Reading Nanobody Mutations at a YPEB Domain Surface

A lysine, with its long and positively charged side chain, stands out near the start of the target, the peptidase propeptide and YPEB domain protein from Geobacteraceae. The binder is a 116-residue nanobody. All structures and outcomes here are computational predictions, and none has been measured experimentally.

Target sequence: MKPLTEEQAIEIARQAVDGTFSPDELARIEVSLEDNRYVVKFVLALPPLTVGSGFVQVTLDADSGAVLERLRDAD

Starting nanobody: EVQLVESGGGLVQAGGSLGLSCSASGLSSIIILSGWYRQAPGKQREFVARIFSSGLTDYADTVKGRFTISRDNAKNTVYLQMNSLKPEDTAVYYCSSLDSRGNVYWGQGTLVTVSS

The predicted pose of the binder on its target:
Amino acid sequence: MKPLTEEQAIEIARQAVDGTFSPDELARIEVSLEDNRYVVKFVLALPPLTVGSGFVQVTLDADSGAVLERLRDAD
Amino acid sequence: EVQLVESGGGLVQAGGSLGLSCSASGLSSIIILSGWYRQAPGKQREFVARIFSSGLTDYADTVKGRFTISRDNAKNTVYLQMNSLKPEDTAVYYCSSLDSRGNVYWGQGTLVTVSS
Repeated sequence: MKPLTEEQAIEIARQAVDGTFSPDELARIEVSLEDNRYVVKFVLALPPLTVGSGFVQVTLDADSGAVLERLRDAD
Repeated sequence: EVQLVESGGGLVQAGGSLGLSCSASGLSSIIILSGWYRQAPGKQREFVARIFSSGLTDYADTVKGRFTISRDNAKNTVYLQMNSLKPEDTAVYYCSSLDSRGNVYWGQGTLVTVSS
């Protein structure tokens, strides 16, 4: 298998979460690769910036790009 | 129900060419990535080629320069042009597509046999 690149994984993740937050809310994207899965975390910063601003996170299969898990800051 | 159907498989002599197609039906979301994979008997399925909705393509080293992936968005169809075929290209070829919601779909496969 040939795994997706980090850039490709981020683009897949961005499409999967489209419409769940405004682009103006996005502070940064954190990405990691563990066990052949990309974990892409969209860290949100609500105006004004506060502690616990939130995030949206997706876990992708690194080979196919399938979304295996979606998490949103529930707390 | 989403269905992917491969066609174009068959028997071809080494050095020959064959074109595969993969048609999608029943889609409720946009396809953002499509690809071809193959599995020879007794071996694991391996990546062959993929194409993003942006037009970006990516190939396995073993097929670079011989295979070309393309897509027709209006027909929801993905193609694999295979040139300079070798006996080691013999496999069942599967198409795969990823939609914008993160769902992956697979076809049933089409057999390609390359005789020496």

Numbering runs sequentially along each chain, without an antibody scheme. That lysine is the target's Lys2, and the site extends from its loop across a helix and a strand. Every mutation is in the nanobody, and each variant is compared with the parent sequence, the best design up to that point.

1. Q: What happens with F52V/D58S, both in CDR2? A: The variant is far inferior by the score, and no reliable pose emerges. In the parent sequence, Phe52 rests against the target's Leu4 and Gln8, while Asp58 forms a salt bridge with its Lys2. Losing the ring, the charge or both could be responsible.

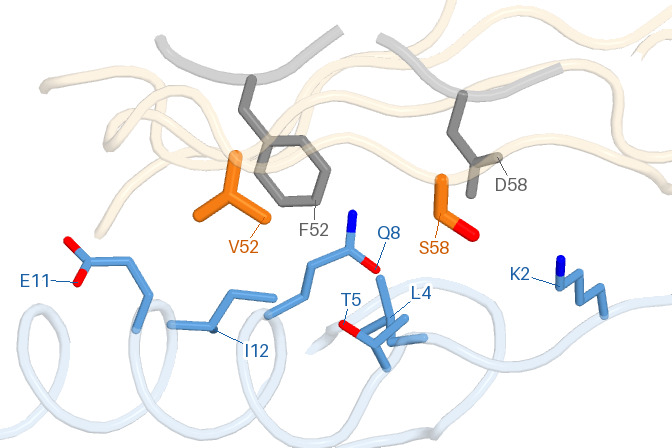
F52V/D58S near the target's Lys2, Leu4 and Gln8, with old side chains gray, new ones orange and target residues blue. Here and below, any dashes link polar atoms that lie close in one sampled model; the text goes by what most predictions agree on, which may be fewer bonds.

2. Q: How does L56S/R101I, in CDR2 and CDR3, compare? A: It is superior by the score and becomes the parent sequence. Leu56 only grazes the target's Gln8, and Ser56 makes no lasting contact. Ile101 keeps the hydrogen bond to the target's Arg70, which uses the nanobody's backbone. Asp58 loses its contact and salt bridge with the target's Lys2, so the contacts do not explain the gain.

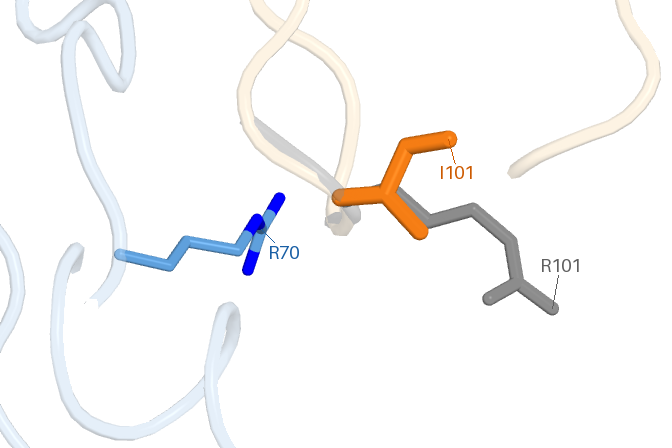
R101I beside the target's Arg70.

3. Q: What does I32K/F52L, in CDR1 and CDR2, do? A: By the score it is much inferior, with no dependable pose. Ile32 lies against Ile12 and Gln15 of the target's helix. Lysine may bring an unwelcome charge to that partly greasy surface, and leucine may cover less than the Phe52 ring does.

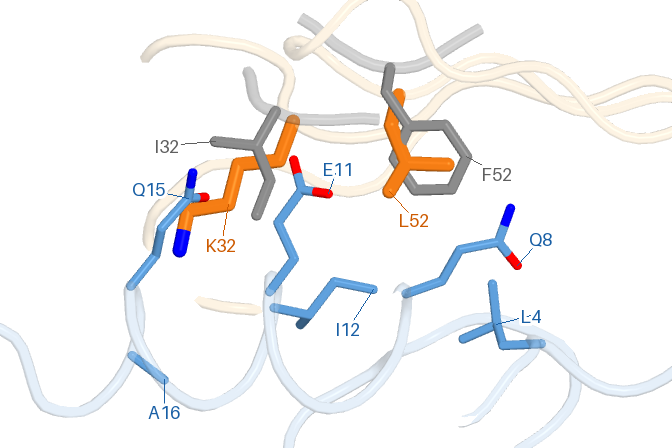
I32K/F52L near the target's Leu4, Gln8, Ile12 and Gln15.

4. Q: Where does L33E/L98I/I101L, in CDR1 and CDR3, lead? A: To a design that is inferior by the score and binds in a different modeled pose. Leu33 originally brushes the target's Leu4, Ile12 and Ser64; Glu33 instead forms a salt bridge with its Arg14, close to its like-charged Glu11. Residue 98 moves from the target's Ile12 and Gly65 to its Ile29, and the backbone of residue 101 switches from target Arg70 to Arg28. A new salt bridge does not guarantee a better design.

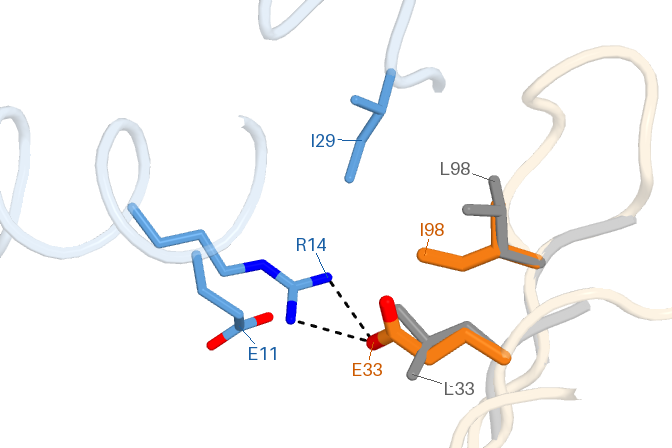
L33E/L98I near the target's Glu11, Arg14 and Ile29, with the old binder laid onto the new pose.

5. Q: And S29F/V104E, in CDR1 and CDR3? A: This pair is superior by the score and is carried forward. Neither serine nor phenylalanine at 29 steadily touches the target, and Glu104 leans on the target's Ala66 as valine does. Leu98 now reaches that alanine too, so a snugger CDR3 may contribute, though neither mutation can take the credit alone.

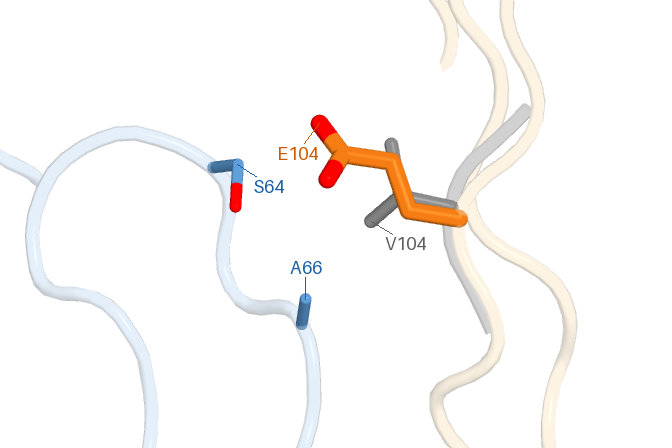
V104E beside the target's Ser64 and Ala66.

6. Q: How does F52I/D58Q/G102A, in CDR2 and CDR3, fare? A: It proves far inferior by the score, and the model cannot place it confidently. Besides the Phe52 ring, it replaces Asp58, which now touches the target's Lys2 and hydrogen bonds to its Gln8. It also alters Gly102, whose backbone bonds to that of the target's Val67. Any of these could matter.

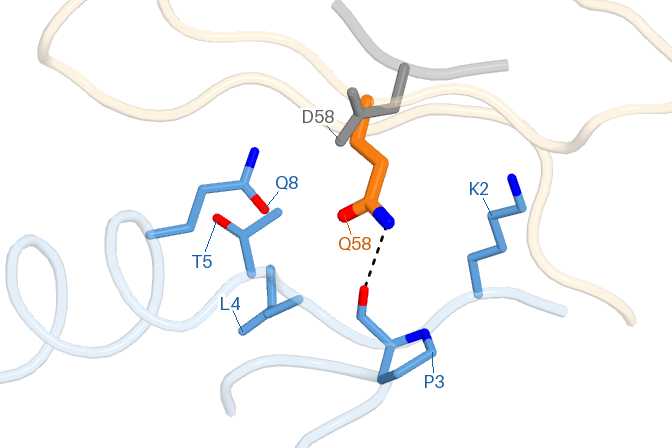
D58Q near the target's Lys2, Leu4 and Gln8.

7. Q: What follows from G102M/E104T, both in CDR3? A: The score marks it as greatly inferior, and its pose is uncertain. Glycine allows close approach and unusual backbone angles, so methionine may disturb the pairing with the target's Val67. Threonine also changes the side chain resting on the target's Ala66.

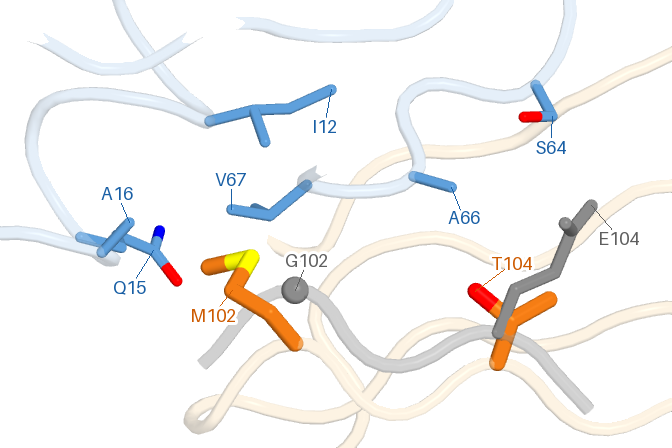
G102M/E104T near the target's Ala66 and Val67.

8. Q: What about I32V/L98I, in CDR1 and CDR3? A: The result is far inferior by the score, without a trustworthy pose. Ile32 and Leu98 both meet the target's Ile12, and Leu98 also covers its Gly65 and Ala66. The replacements remain hydrophobic, but valine is shorter and isoleucine branches nearer the backbone, suggesting that shape matters here.

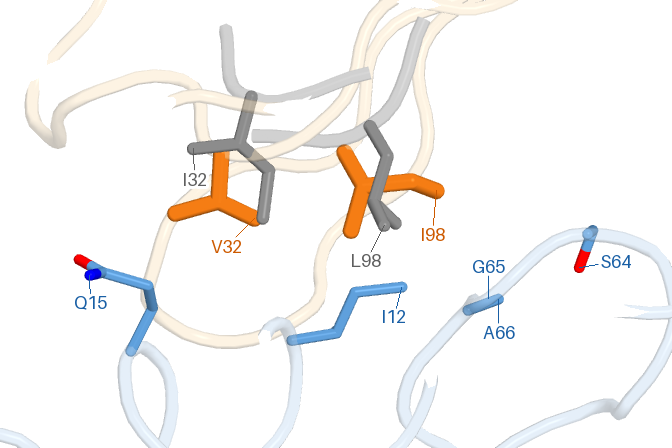
I32V/L98I near the target's Ile12, Gln15, Gly65 and Ala66.

9. Q: How does F29S/I30F/S100I, in CDR1 and CDR3, turn out? A: Much inferior by the score, and no pose is convincing. Phe29 and Ile30 have no consistent target contact, and Ser100 only skims the target's Gln15 and Ala16. Crowding by isoleucine or a reshaped CDR1 is possible, but the contacts leave the cause open.

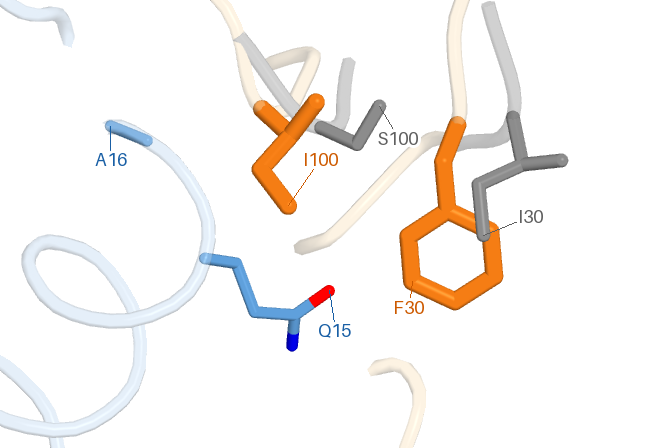
I30F/S100I near the target's Gln15 and Ala16, with the variant laid onto the earlier design's pose.

10. Q: What comes of D58N/L98Q/G102A, in CDR2 and CDR3? A: By the score this is a far inferior variant, lacking a reliable pose. It removes a negative charge beside the target's Lys2, puts a polar amide where leucine meets the target's Ile12, and adds a methyl group at the backbone pairing with its Val67. The effects cannot be separated.

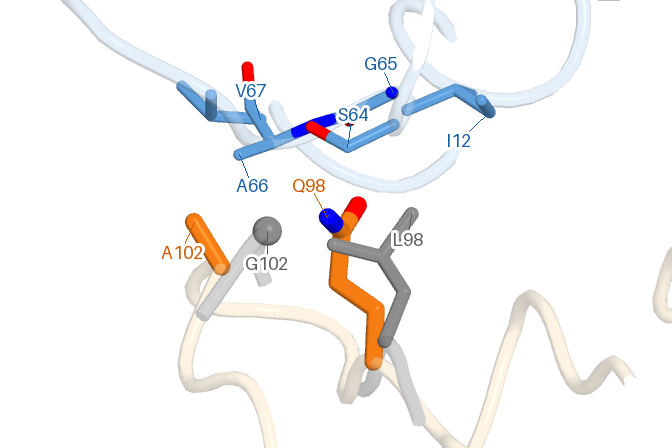
L98Q/G102A near the target's Ile12, Gly65, Ala66 and Val67.

11. Q: What is the effect of I101L/E104N, both in CDR3? A: The variant is inferior by the score. Leu101 preserves the backbone hydrogen bond to the target's Arg70. Whereas Glu104 rests on the target's Ala66, the shorter Asn104 only brushes that residue and the nearby Ser64, so looser packing is a plausible cause.

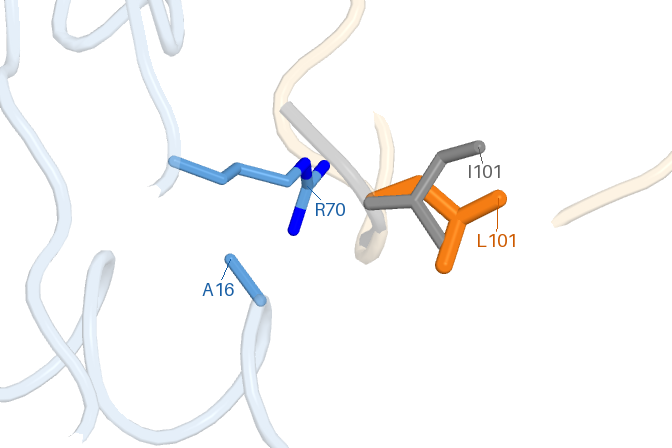
I101L near the target's Ala16 and Arg70.

12. Q: How about F29S/L98R, in CDR1 and CDR3? A: The parent sequence is far superior by the score, and the variant finds no secure pose. Arginine is long and charged, probably a poor match for the target's Ile12, Gly65 and Ala66, which Leu98 covers. Phe29 has no stable contact to lose, but its return to serine could act indirectly.

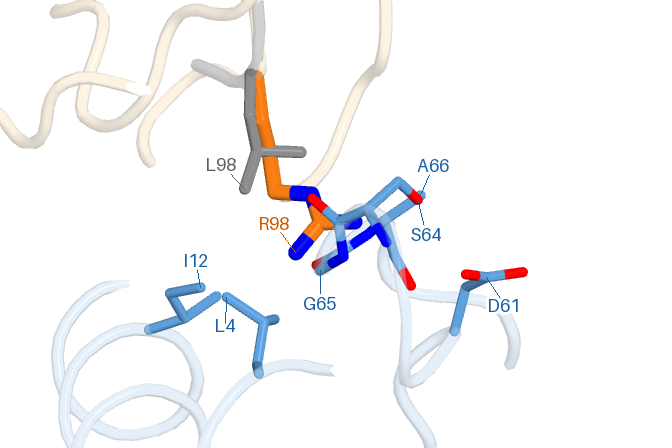
L98R near the target's Ile12, Gly65 and Ala66, with the variant laid onto the earlier design's pose.

13. Q: Where does L33F/G102V, in CDR1 and CDR3, stand? A: It is inferior by a wide margin in the score, with its placement unresolved. Phenylalanine adds bulk where Leu33 lightly touches the target's Leu4, Ile12 and Ser64. Valine may crowd the backbone bond to the target's Val67, as alanine and methionine might, although none is tested alone.

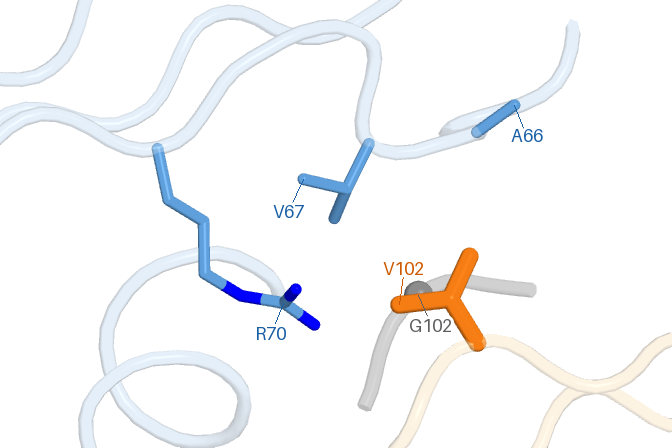
G102V near the target's Ala66, Val67 and Arg70.

14. Q: What does I32T/L98A, in CDR1 and CDR3, produce? A: A design far inferior by the score, for which the model settles on no pose. Both side chains that meet the target's Ile12 shrink, and one becomes polar, probably leaving that hydrophobic patch poorly covered.

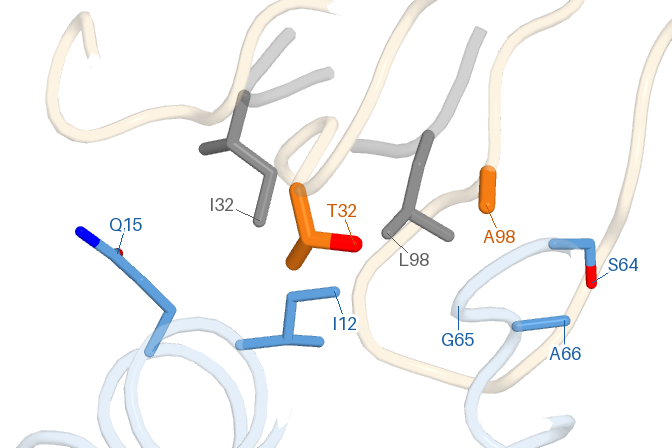
I32T/L98A near the target's Ile12, Gln15, Gly65 and Ala66.

15. Q: How does I30P/I101R/E104L, in CDR1 and CDR3, perform? A: The score finds it superior, making it the new parent sequence. Pro30, like isoleucine, has no steady target contact, and the restored Arg101 keeps the backbone bond to the target's Arg70. Leu104 extends the packing from the target's Ala66 to its Ser64. That wider coverage may help, as might proline stiffening CDR1.

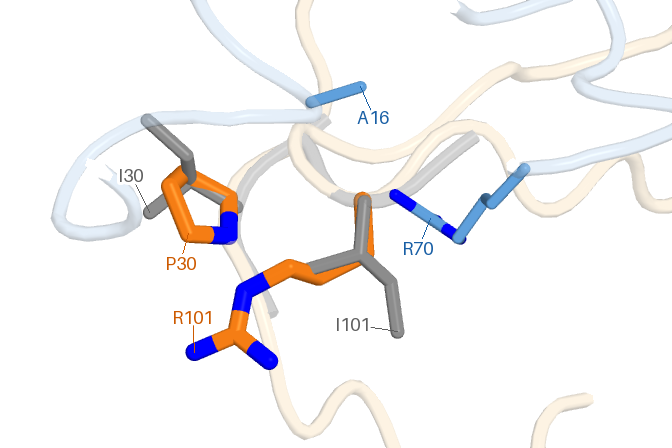
I30P/I101R, with the target's Ala16 and Arg70 drawn.

16. Q: What happens with I32V/R50N, in CDR1 and CDR2? A: It comes out far inferior by the score, with no credible pose. Arg50 hydrogen bonds to the backbone of the target's Lys2, Pro3 and Asp63 and lies against its Leu4. Asparagine is probably too short to span that network, but Val32 also trims the side chain facing the target's Ile12 and Gln15.

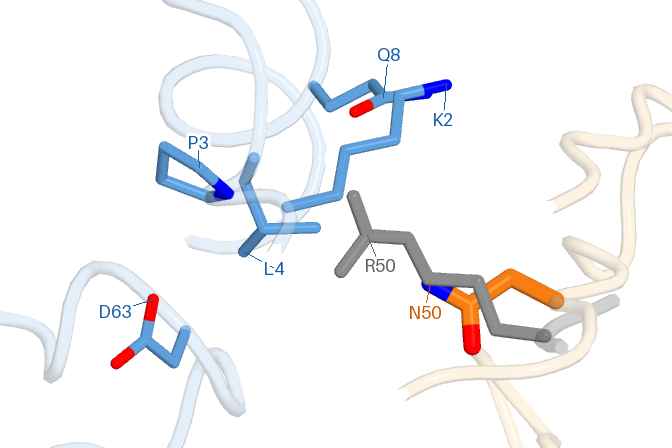
R50N near the target's Lys2, Pro3, Leu4 and Asp63.

The best design is variant 15, which carries S29F/I30P/L56S/V104L relative to the start. It is far superior to the starting nanobody by the score, and its interface is predicted with confidence.

Final nanobody: EVQLVESGGGLVQAGGSLGLSCSASGLSFPIILSGWYRQAPGKQREFVARIFSSGSTDYADTVKGRFTISRDNAKNTVYLQMNSLKPEDTAVYYCSSLDSRGNLYWGQGTLVTVSS

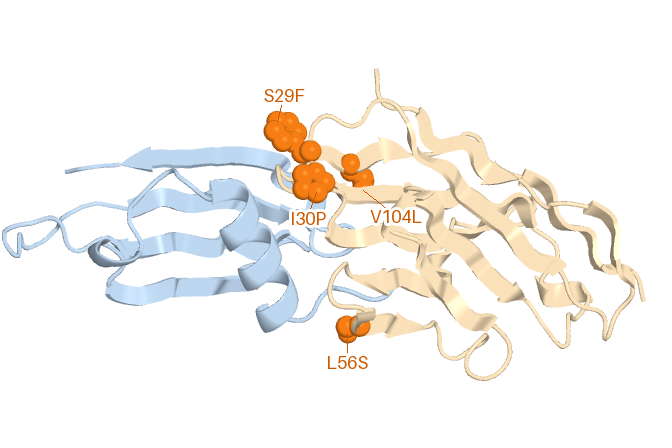
The whole final complex, with the target pale blue, the binder pale orange and side chains that differ from the start as orange spheres.

Around the target's first residues, the predictions favor the nanobody's long, hydrogen-bonding Arg50 and the aromatic Phe52 over target Leu4 and Gln8. The nanobody's Tyr37 and Phe47 cover target Met1, while its Phe47, Asp58 and Tyr59 backbone meet target Lys2. A salt bridge to that lysine appears dispensable.

On the target's helix and strand, they favor hydrophobic Ile32 and Leu98 against target Ile12, Gly102 pairing with target Val67, and Leu104 over target Ser64 and Ala66. Position 101 bonds through its backbone and accepts either arginine or isoleucine.

The changes to avoid are shrinking, reshaping or charging the side chains at nanobody positions 32 and 98, removing the ring at 52, shortening Arg50 and adding a side chain at 102. Each appears only alongside other mutations, so these cautions are inferences from the predicted outcomes.